Designing a small helical binder for a ParB N-terminal domain protein

The target, a ParB N-terminal domain-containing protein from Acidimicrobiia: MSREDPYSVDAAKQAEADGHLGEWVTSFLSSPGSDNEALAAQLAFAGASFVGPVRLALDDLHPLAGPADHDFEIPVPAREWDDEVDAMDESLARGWEPPPLLVSYREGHYVLEDGNHRHDALRRAGATHTWAIVAFWDEAARADFSARPEQGEPSPPH

The starting binder, 70 residues long: SESESELKFEVFLKFRKLIQKFKGDEEKKEALKDFAEFVEDVFEKFKSEEEIKKRVNDKLDELREKYLKR

The predicted pose of the binder on its target:
């Protein structure tokens, strides 16, 4: 299934090791699997930086997008949301390894920038943690993140 | 600066909320190119948060009228 997947967690770990994590993120966001070119453009405009992938608790992530019957910044019609999440849950049950989530960090807070359907599908499937790449909108956010005592252990190298 | 960084984030988030309503991939790509060029220009030309927000809101209205069908 994932053995040549360019957007697997292992691929992201390799991109970080090679010093190309930012290019990997931009490529993923522009791919059919993400289709989030607006976020890629936003990150480029901000000159964002990235670390990861790291394991984060799903409950620590605050989704920007969600079903419209709740107060999300990016509301999606609830039927469309549930259909997408159900399809992802079927794939998870068949052993699909989802790409890492993309979160941003500021002042002790993680915002879920890409992968909001995957986050919900993982929660419904009973997962408590997942792989995420952490983005920083500016150097102050990155410095704040780096100055905190251990934010979560990075996964072992491949 | 952090203040400018926060404004850039807010501006793009408004655009991301709008573009989710568009139905065509080509329309999304066109709108994205148009908006990205606009944002670079407005942040270069203006420093007032109030003035930037006004111009951004006007641009978002323009894109809504152009690409969002009723």
């Amino acid at each position: 299934m994932s053995r040549e997947d360019p957007y697997s967690v292992d691929a992201a770990k390799q991109a970080e090791a090679d010093g190309h994590l930012g290019e990997w993120v931009t490529s993923f966001l522009s791919s059919p699997g993400s289709d989030n070119e607006a976020l890629a453009a936003q990150l480029a405009f901000a000159g964002a930086s990235f670390v990861g992938p790291v394991r984060l608790a799903l409950d620590d992530l605050h989704p920007l997008a969600g079903p419209a019957d709740h107060d999300f910044e990016i509301p999606v019609p609830a039927r469309e949301w549930d259909d997408e999440v159900d399809a992802m849950d079927e794939s998870l049950a068949r052993g699909w390894e989802p790409p890492p989530l993309l979160v941003s960090y500021r002042e002790g807070h993680y915002v879920l920038e890409d992968g909001n359907h995957r986050h919900d599908a993982l929660r419904r499937a009973g997962a408590t943690h997942t792989w995420a790449i952490v983005a920083f909108w500016d150097e102050a956010a990155r410095a704040d993140f780096s100055a905190r005592p251990e934010q979560g252990e990075p996964s072992p190298p491949h | 600066s952090e203040s400018e960084s926060e404004l850039k984030f807010e501006v793009f988030l408004k655009f991301r909320k709008l573009i989710q309503k568009f139905k065509g991939d080509e329309e999304k790509k066109e709108a994205l190119k148009d908006f990205a060029e606009f944002v670079e220009d407005v942040f270069e030309k203006f420093k007032s948060e109030e003035e930037i927000k006004k111009r951004v809101n006007d641009k978002l209205d323009e894109l809504r009228e152009k690409y969002l069908k009723r």

The site on the target includes a helical stretch carrying Glu37, Ala38, Leu39, Ala41, Gln42, Phe45 and Ala46. Ile74, Arg106 and Glu113 contribute from strands, and Glu73, Trp137 and Asp138 from loops. The binder faces this surface with its first two helices.

All structures and binding changes here are computed, with none measured in the lab. Each mutant is made from the best design so far, the incumbent, and compared with it. Residues belong to the binder unless marked as the target's.

1. Is there any binding penalty from F12Y + V39Y? Phe12, in helix 1, rests against target Ala41, Gln42 and Phe45, and Val39, in helix 2, meets the same Phe45. Prediction: yes, a large one. The mutant has no reliable docked structure. An added hydroxyl at 12 or extra bulk at 39 could crowd the interface, but the two cannot be separated.

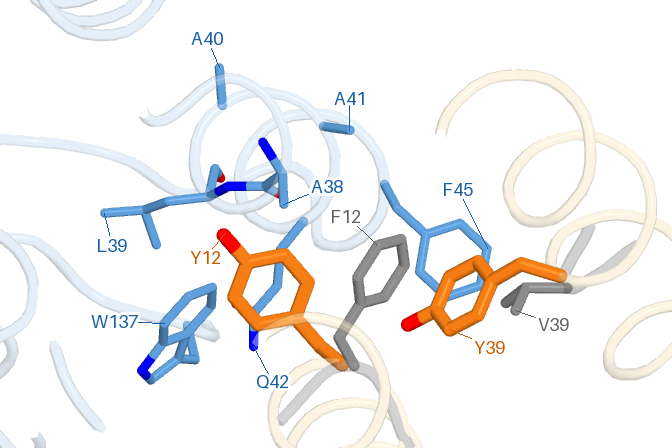
F12Y + V39Y is overlaid on the earlier pose near target Ala41, Gln42 and Phe45, with old side chains gray, new ones orange and target residues blue. These views use one predicted model apiece and draw its polar contacts as dashes; the description keeps to bonds found in a majority of the models.

2. How does F12L + V39A compare with the incumbent? The same two residues, both touching target Phe45, now become smaller. Prediction: it probably underperforms by a wide margin. No dependable binding arrangement emerges. Lost nonpolar contact is a possible cause, though this pair cannot show which replacement matters.

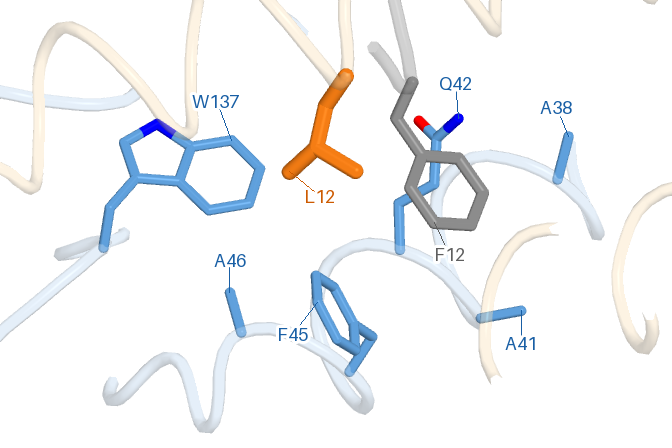
F12L is shown with target Ala41, Gln42 and Phe45.

3. If the incumbent acquires S5P + F9M, which way does binding move? Early in helix 1, Ser5 hydrogen-bonds to target Asp138 and Phe9 lies against target Trp137. Prediction: upward, most likely, and this mutant becomes the incumbent. Pro5 now leans on Asp138, while Met9 keeps the Trp137 contact and adds a backbone hydrogen bond to target Gln42. Proline often suits a helix's first turn, and flexible methionine may settle more easily than a ring, so either could be responsible.

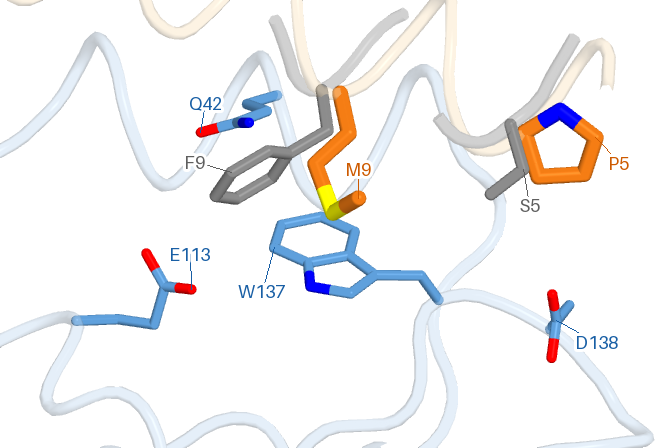
S5P + F9M is shown with target Gln42, Trp137 and Asp138.

4. Does K23R cost any binding? Lys23 sits in the loop between helices 1 and 2, with no lasting hold on the target. Prediction: no cost, and no real bonus either, so the incumbent stays. Arg23 also finds no regular partner. Keeping the same charge away from the interface would be expected to change little.

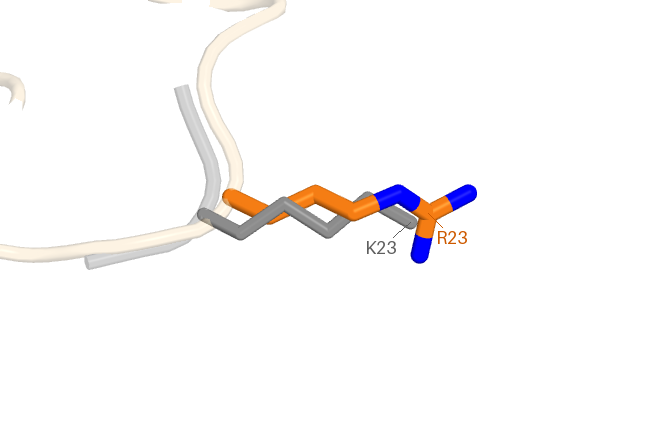
K23R is shown, with no target residue near enough to draw.

5. How does F43I measure up? Phe43, in helix 2, sits against target Phe45. Prediction: it probably falls far short of the incumbent. The complex cannot be modelled with confidence. Isoleucine is still hydrophobic, but it is shorter and branches near the backbone, so it may be unable to reproduce the contact between two aromatic rings.

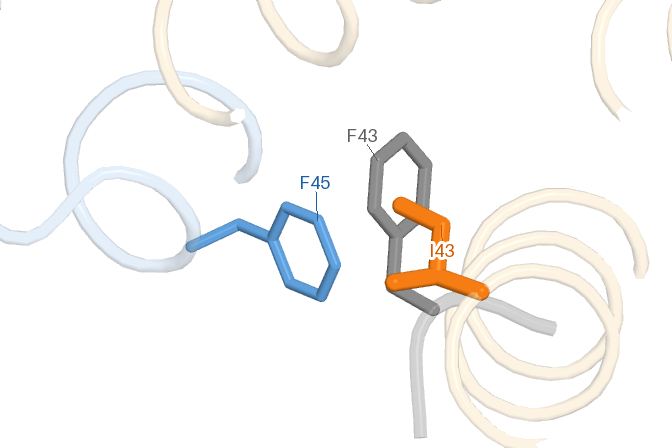
F43I is shown beside target Phe45.

6. Where would K29M + E40A take binding? In helix 2, Lys29 grazes target Glu37 and Glu40 grazes target Phe45. Prediction: sharply downward, most likely. Met29 meets target Asn36, Ala40 lies against Phe45, and the binder shifts. Phe12 trades target Ala41 for target Leu39, Glu113 and Trp137, while the Pro5 contact with target Asp138 and the Met9 hydrogen bond disappear. The new contacts apparently do not repay those losses, and either replacement could drive the shift.

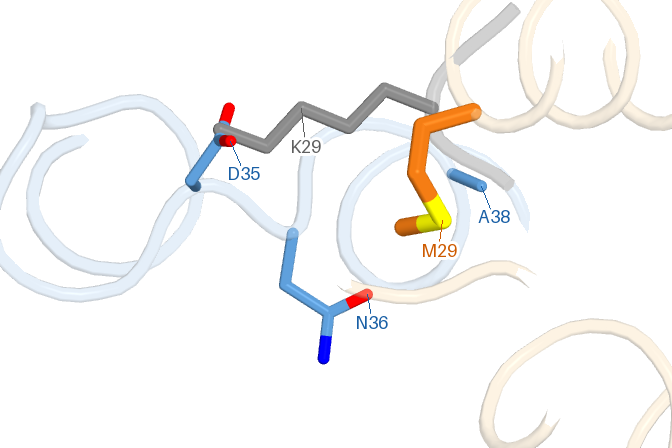
K29M is shown near target Asp35, Asn36 and Ala38, with the old binder overlaid on the new pose.

7. Is there a penalty for R16K + F43Y? Arg16, in helix 1, touches target Ala38 and Leu39, hydrogen-bonds to target Gln42 and the backbone of target Glu113, and forms a salt bridge with Glu113. Phe43 contacts target Phe45. Prediction: yes, a heavy one. The binder's placement becomes uncertain. Lysine keeps the charge but has less reach and hydrogen-bonding capacity than arginine, although the hydroxyl added at 43 could also be at fault.

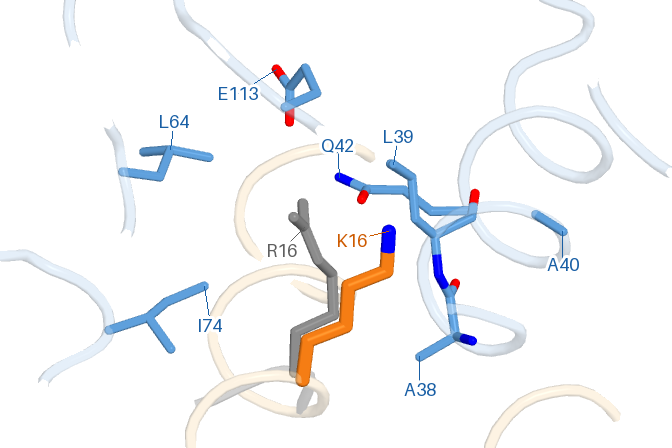
R16K is overlaid on the earlier pose near target Ala38, Leu39, Gln42 and Glu113.

8. How does E40L fare against the incumbent? Glu40 only brushes target Phe45. Prediction: it probably underperforms. Leu40 makes fuller contact with that ring, so the contacts do not explain the decline. Adding a hydrophobic contact does not guarantee a better design.

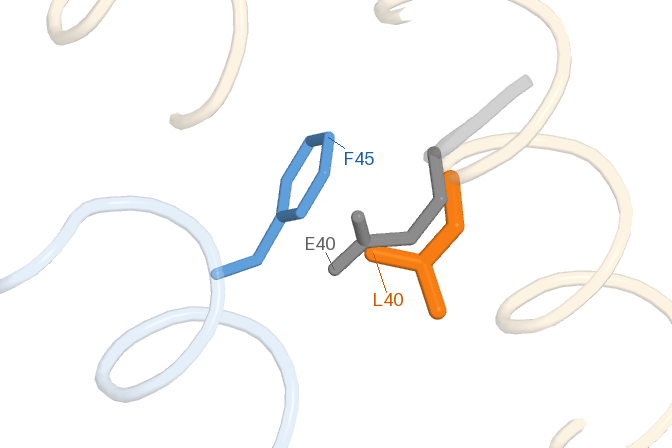
E40L is shown beside target Phe45.

9. With F12L + K69G, which direction would binding take? Phe12 covers target Ala41, Gln42 and Phe45, while Lys69, near the binder's end, has no consistent target partner. Prediction: far downward, most likely. No trustworthy complex results. Losing the ring at 12 is the likelier cause, since both mutants carrying F12L fare poorly, though neither tests it alone.

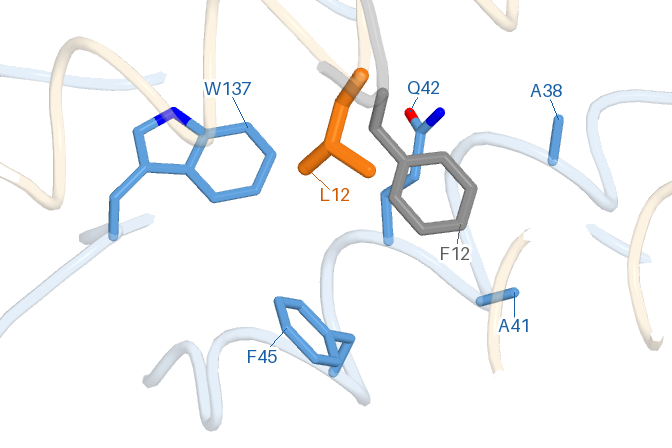
F12L is shown among target Ala38, Ala41, Gln42 and Phe45.

10. Does L13F + R16P carry a binding cost? In helix 1, Leu13 lightly touches target Gln42, Glu73 and Ile74, and Arg16 links target Gln42 and Glu113. Prediction: yes, a large cost. The mutant finds no convincing position on the target. Proline removes arginine's charge and hydrogen-bond donors, and in mid-helix it may bend the backbone. Any effect of the larger Phe13 is hidden.

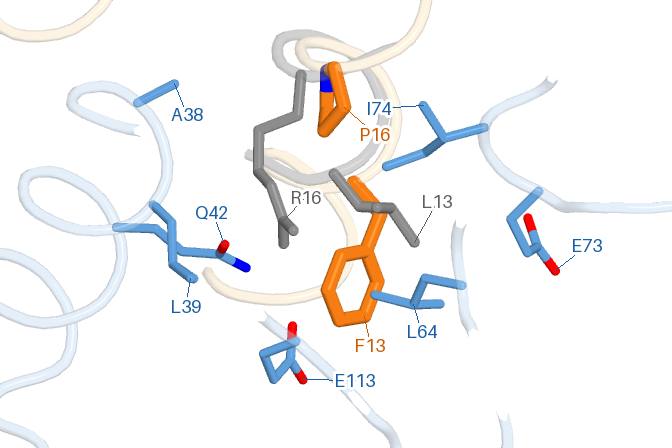
L13F + R16P is overlaid on the earlier pose near target Gln42, Glu73, Ile74 and Glu113.

11. How does L13V compare? Leu13 makes only glancing contact with target Gln42, Glu73 and Ile74. Prediction: it probably trails the incumbent by a long way. Its docking is unresolved, and such light contacts hardly explain the drop. Leucine's particular shape may matter, or valine's weaker preference for helices.

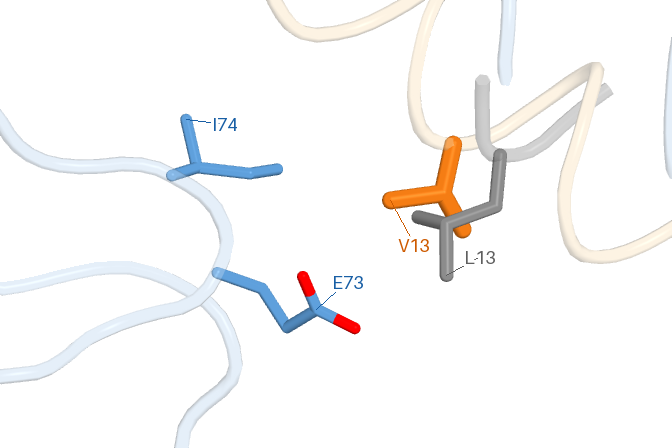
L13V is shown with target Glu73 and Ile74.

12. If the incumbent takes on F12M, how does binding respond? Phe12 spans target Ala41, Gln42 and Phe45. Prediction: it most likely falls steeply. Met12 retains Gln42 and Phe45 but loses Ala41, and Glu6 moves close to the like-charged target Asp138. A slender chain probably fills this space less well than a broad, rigid ring.

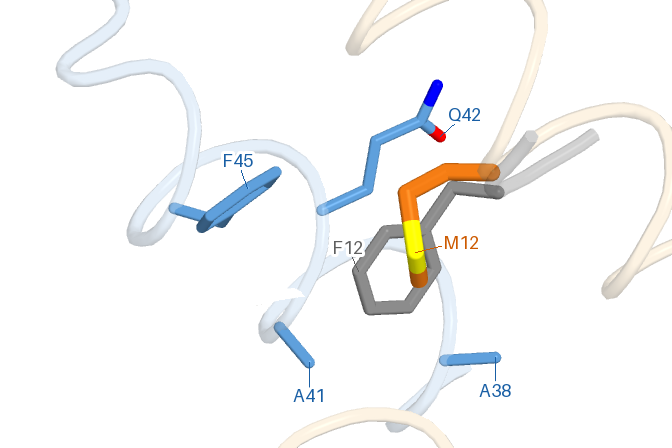
F12M is shown with target Ala41, Gln42 and Phe45.

13. Any binding penalty from L32M + F43M? In helix 2, Leu32 nestles against target Glu37 and Ala38, and Phe43 against target Phe45. Prediction: yes, a severe one. No bound arrangement is well supported. Losing the ring at 43 would fit the F43I result, but a contribution from Met32 cannot be excluded.

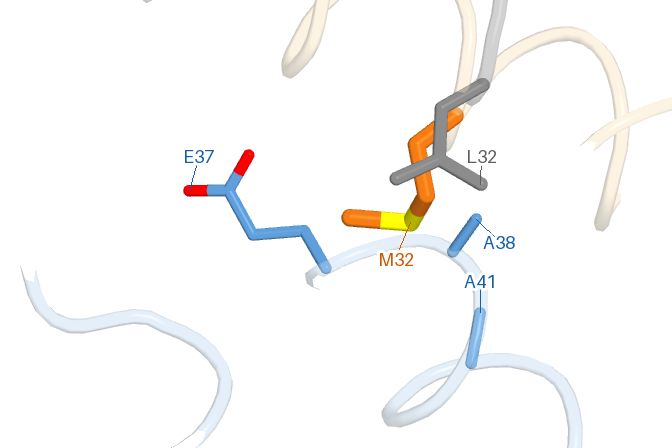
L32M is shown with target Glu37, Ala38 and Ala41.

14. Where does K29T + L32N stand relative to the incumbent? Lys29 skims target Glu37, and Leu32 contacts target Glu37 and Ala38. Prediction: probably well below it. Thr29 still skims Glu37, while Asn32 keeps both contacts and hydrogen-bonds to the Ala38 backbone. Leu13 settles against target Ile74, but Met9 loses its hydrogen bond to target Gln42. The new bond may not repay the loss of leucine's nonpolar surface or lysine's charge.

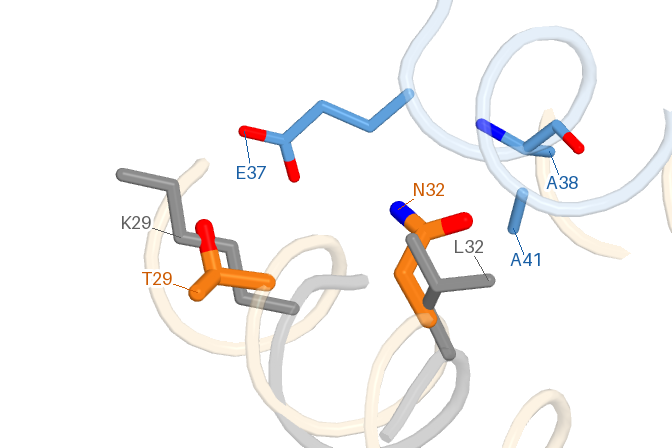
K29T + L32N is shown with target Glu37, Ala38 and Ala41.

15. Which way would V39A alone move binding? Val39 lies against target Phe45. Prediction: upward, most likely, making this mutant the incumbent. Ala39 still reaches the ring, although Glu6 now sits near the like-charged target Asp138. Alanine favors helices and may leave Phe45 more room. This also points to F12L as the problem in mutant 2.

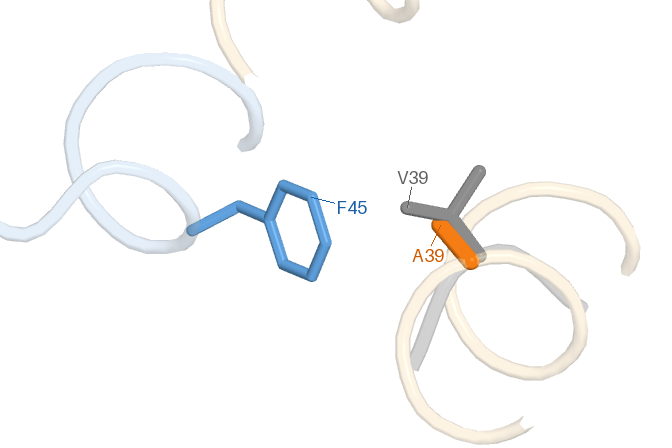
V39A is shown beside target Phe45.

16. Does F12V exact a binding penalty? In the new incumbent, Phe12 still contacts target Ala41, Gln42 and Phe45. Prediction: yes, a large one. The binder cannot be placed reliably. Valine is probably too short to span the surface that phenylalanine covers.

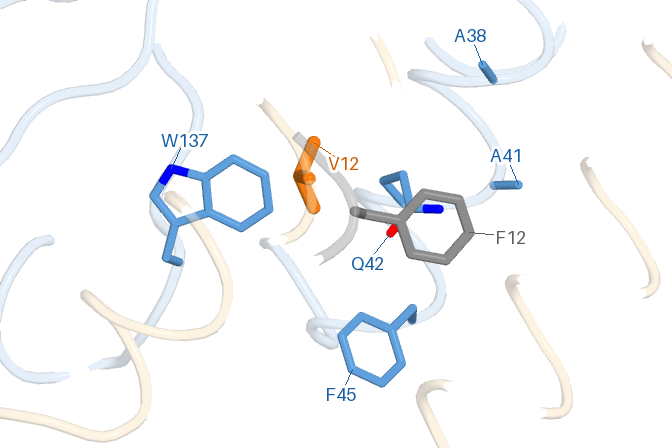
F12V is shown with target Ala41, Gln42 and Phe45.

17. How does F12M compare now that Ala39 is present? The ring being replaced again touches target Ala41, Gln42 and Phe45. Prediction: it probably underperforms, though by less than before. Met12 reaches all three residues and Lys8 gains a hydrogen bond to the backbone of target Phe45, but Pro5 loses target Asp138. Touching the same residues apparently does not reproduce the ring's fit.

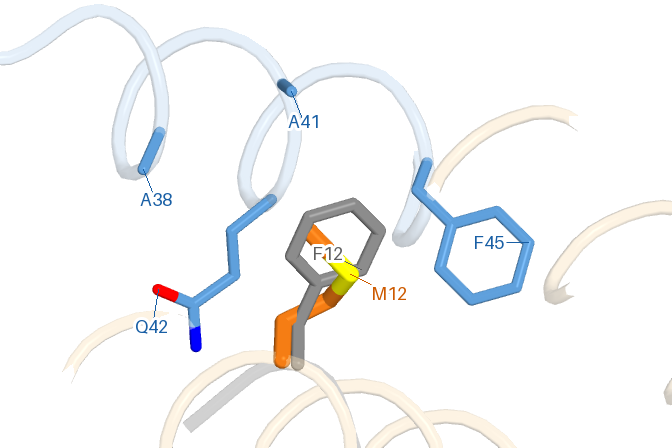
F12M is shown among target Ala38, Ala41, Gln42 and Phe45.

18. If the incumbent acquires E6V, where does binding go? Glu6, in helix 1, formed a salt bridge with target Arg106 in the starting design, but now sits near the negative target Asp138. Prediction: strongly upward, most likely, and this mutant becomes the incumbent. Val6 rests against both Arg106 and Asp138, and Ser3 gains a hydrogen bond to Asp138. Removing the charge repulsion probably lets this end of the binder settle onto the target.

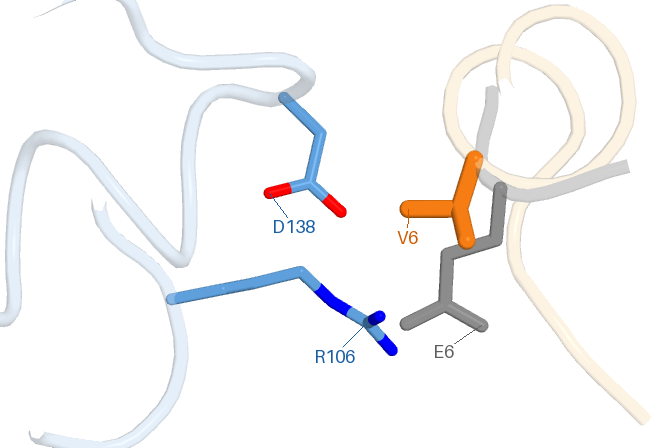
E6V is shown with target Arg106 and Asp138.

The best design overall carries S5P + E6V + F9M + V39A and is predicted to bind far better than the start, with a confidently modelled interface.

Its sequence: SESEPVLKMEVFLKFRKLIQKFKGDEEKKEALKDFAEFAEDVFEKFKSEEEIKKRVNDKLDELREKYLKR

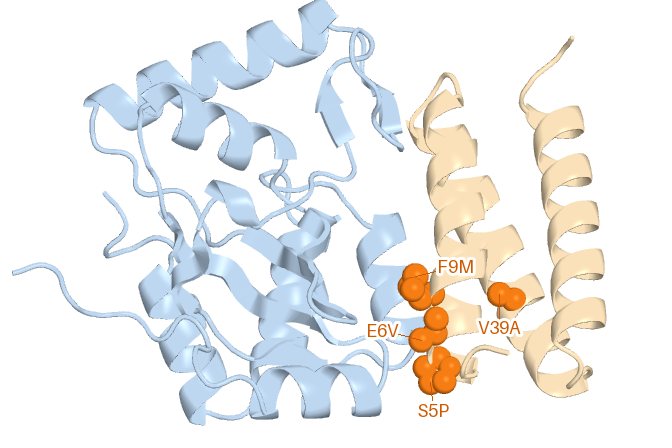
The whole final complex shows the target in pale blue, the binder in pale orange and the side chains changed from the start as orange spheres.

What does this target want from a binder? The predictions favor an aromatic core around target Phe45, with Phe12 also covering target Ala41 and Gln42, Phe43 meeting the ring from helix 2, and a small alanine at 39. They favor keeping Arg16 for its links to target Gln42 and Glu113, and Leu32 against target Glu37 and Ala38, although these two are only changed alongside other residues. Near target Arg106, Trp137 and Asp138, they favor an uncharged valine at 6 together with the Pro5 and Met9 pair. At the rim, Lys17 forms a modelled salt bridge with target Glu73 and Gln20 touches target Ile74, but neither is tested.

The predictions argue against giving up the ring at 12 or 43, shortening Leu13 to valine, replacing Glu40 with leucine, or placing a negative side chain at 6 beside target Asp138. Overall, they favor side chains of the right shape and charge over simply adding contacts.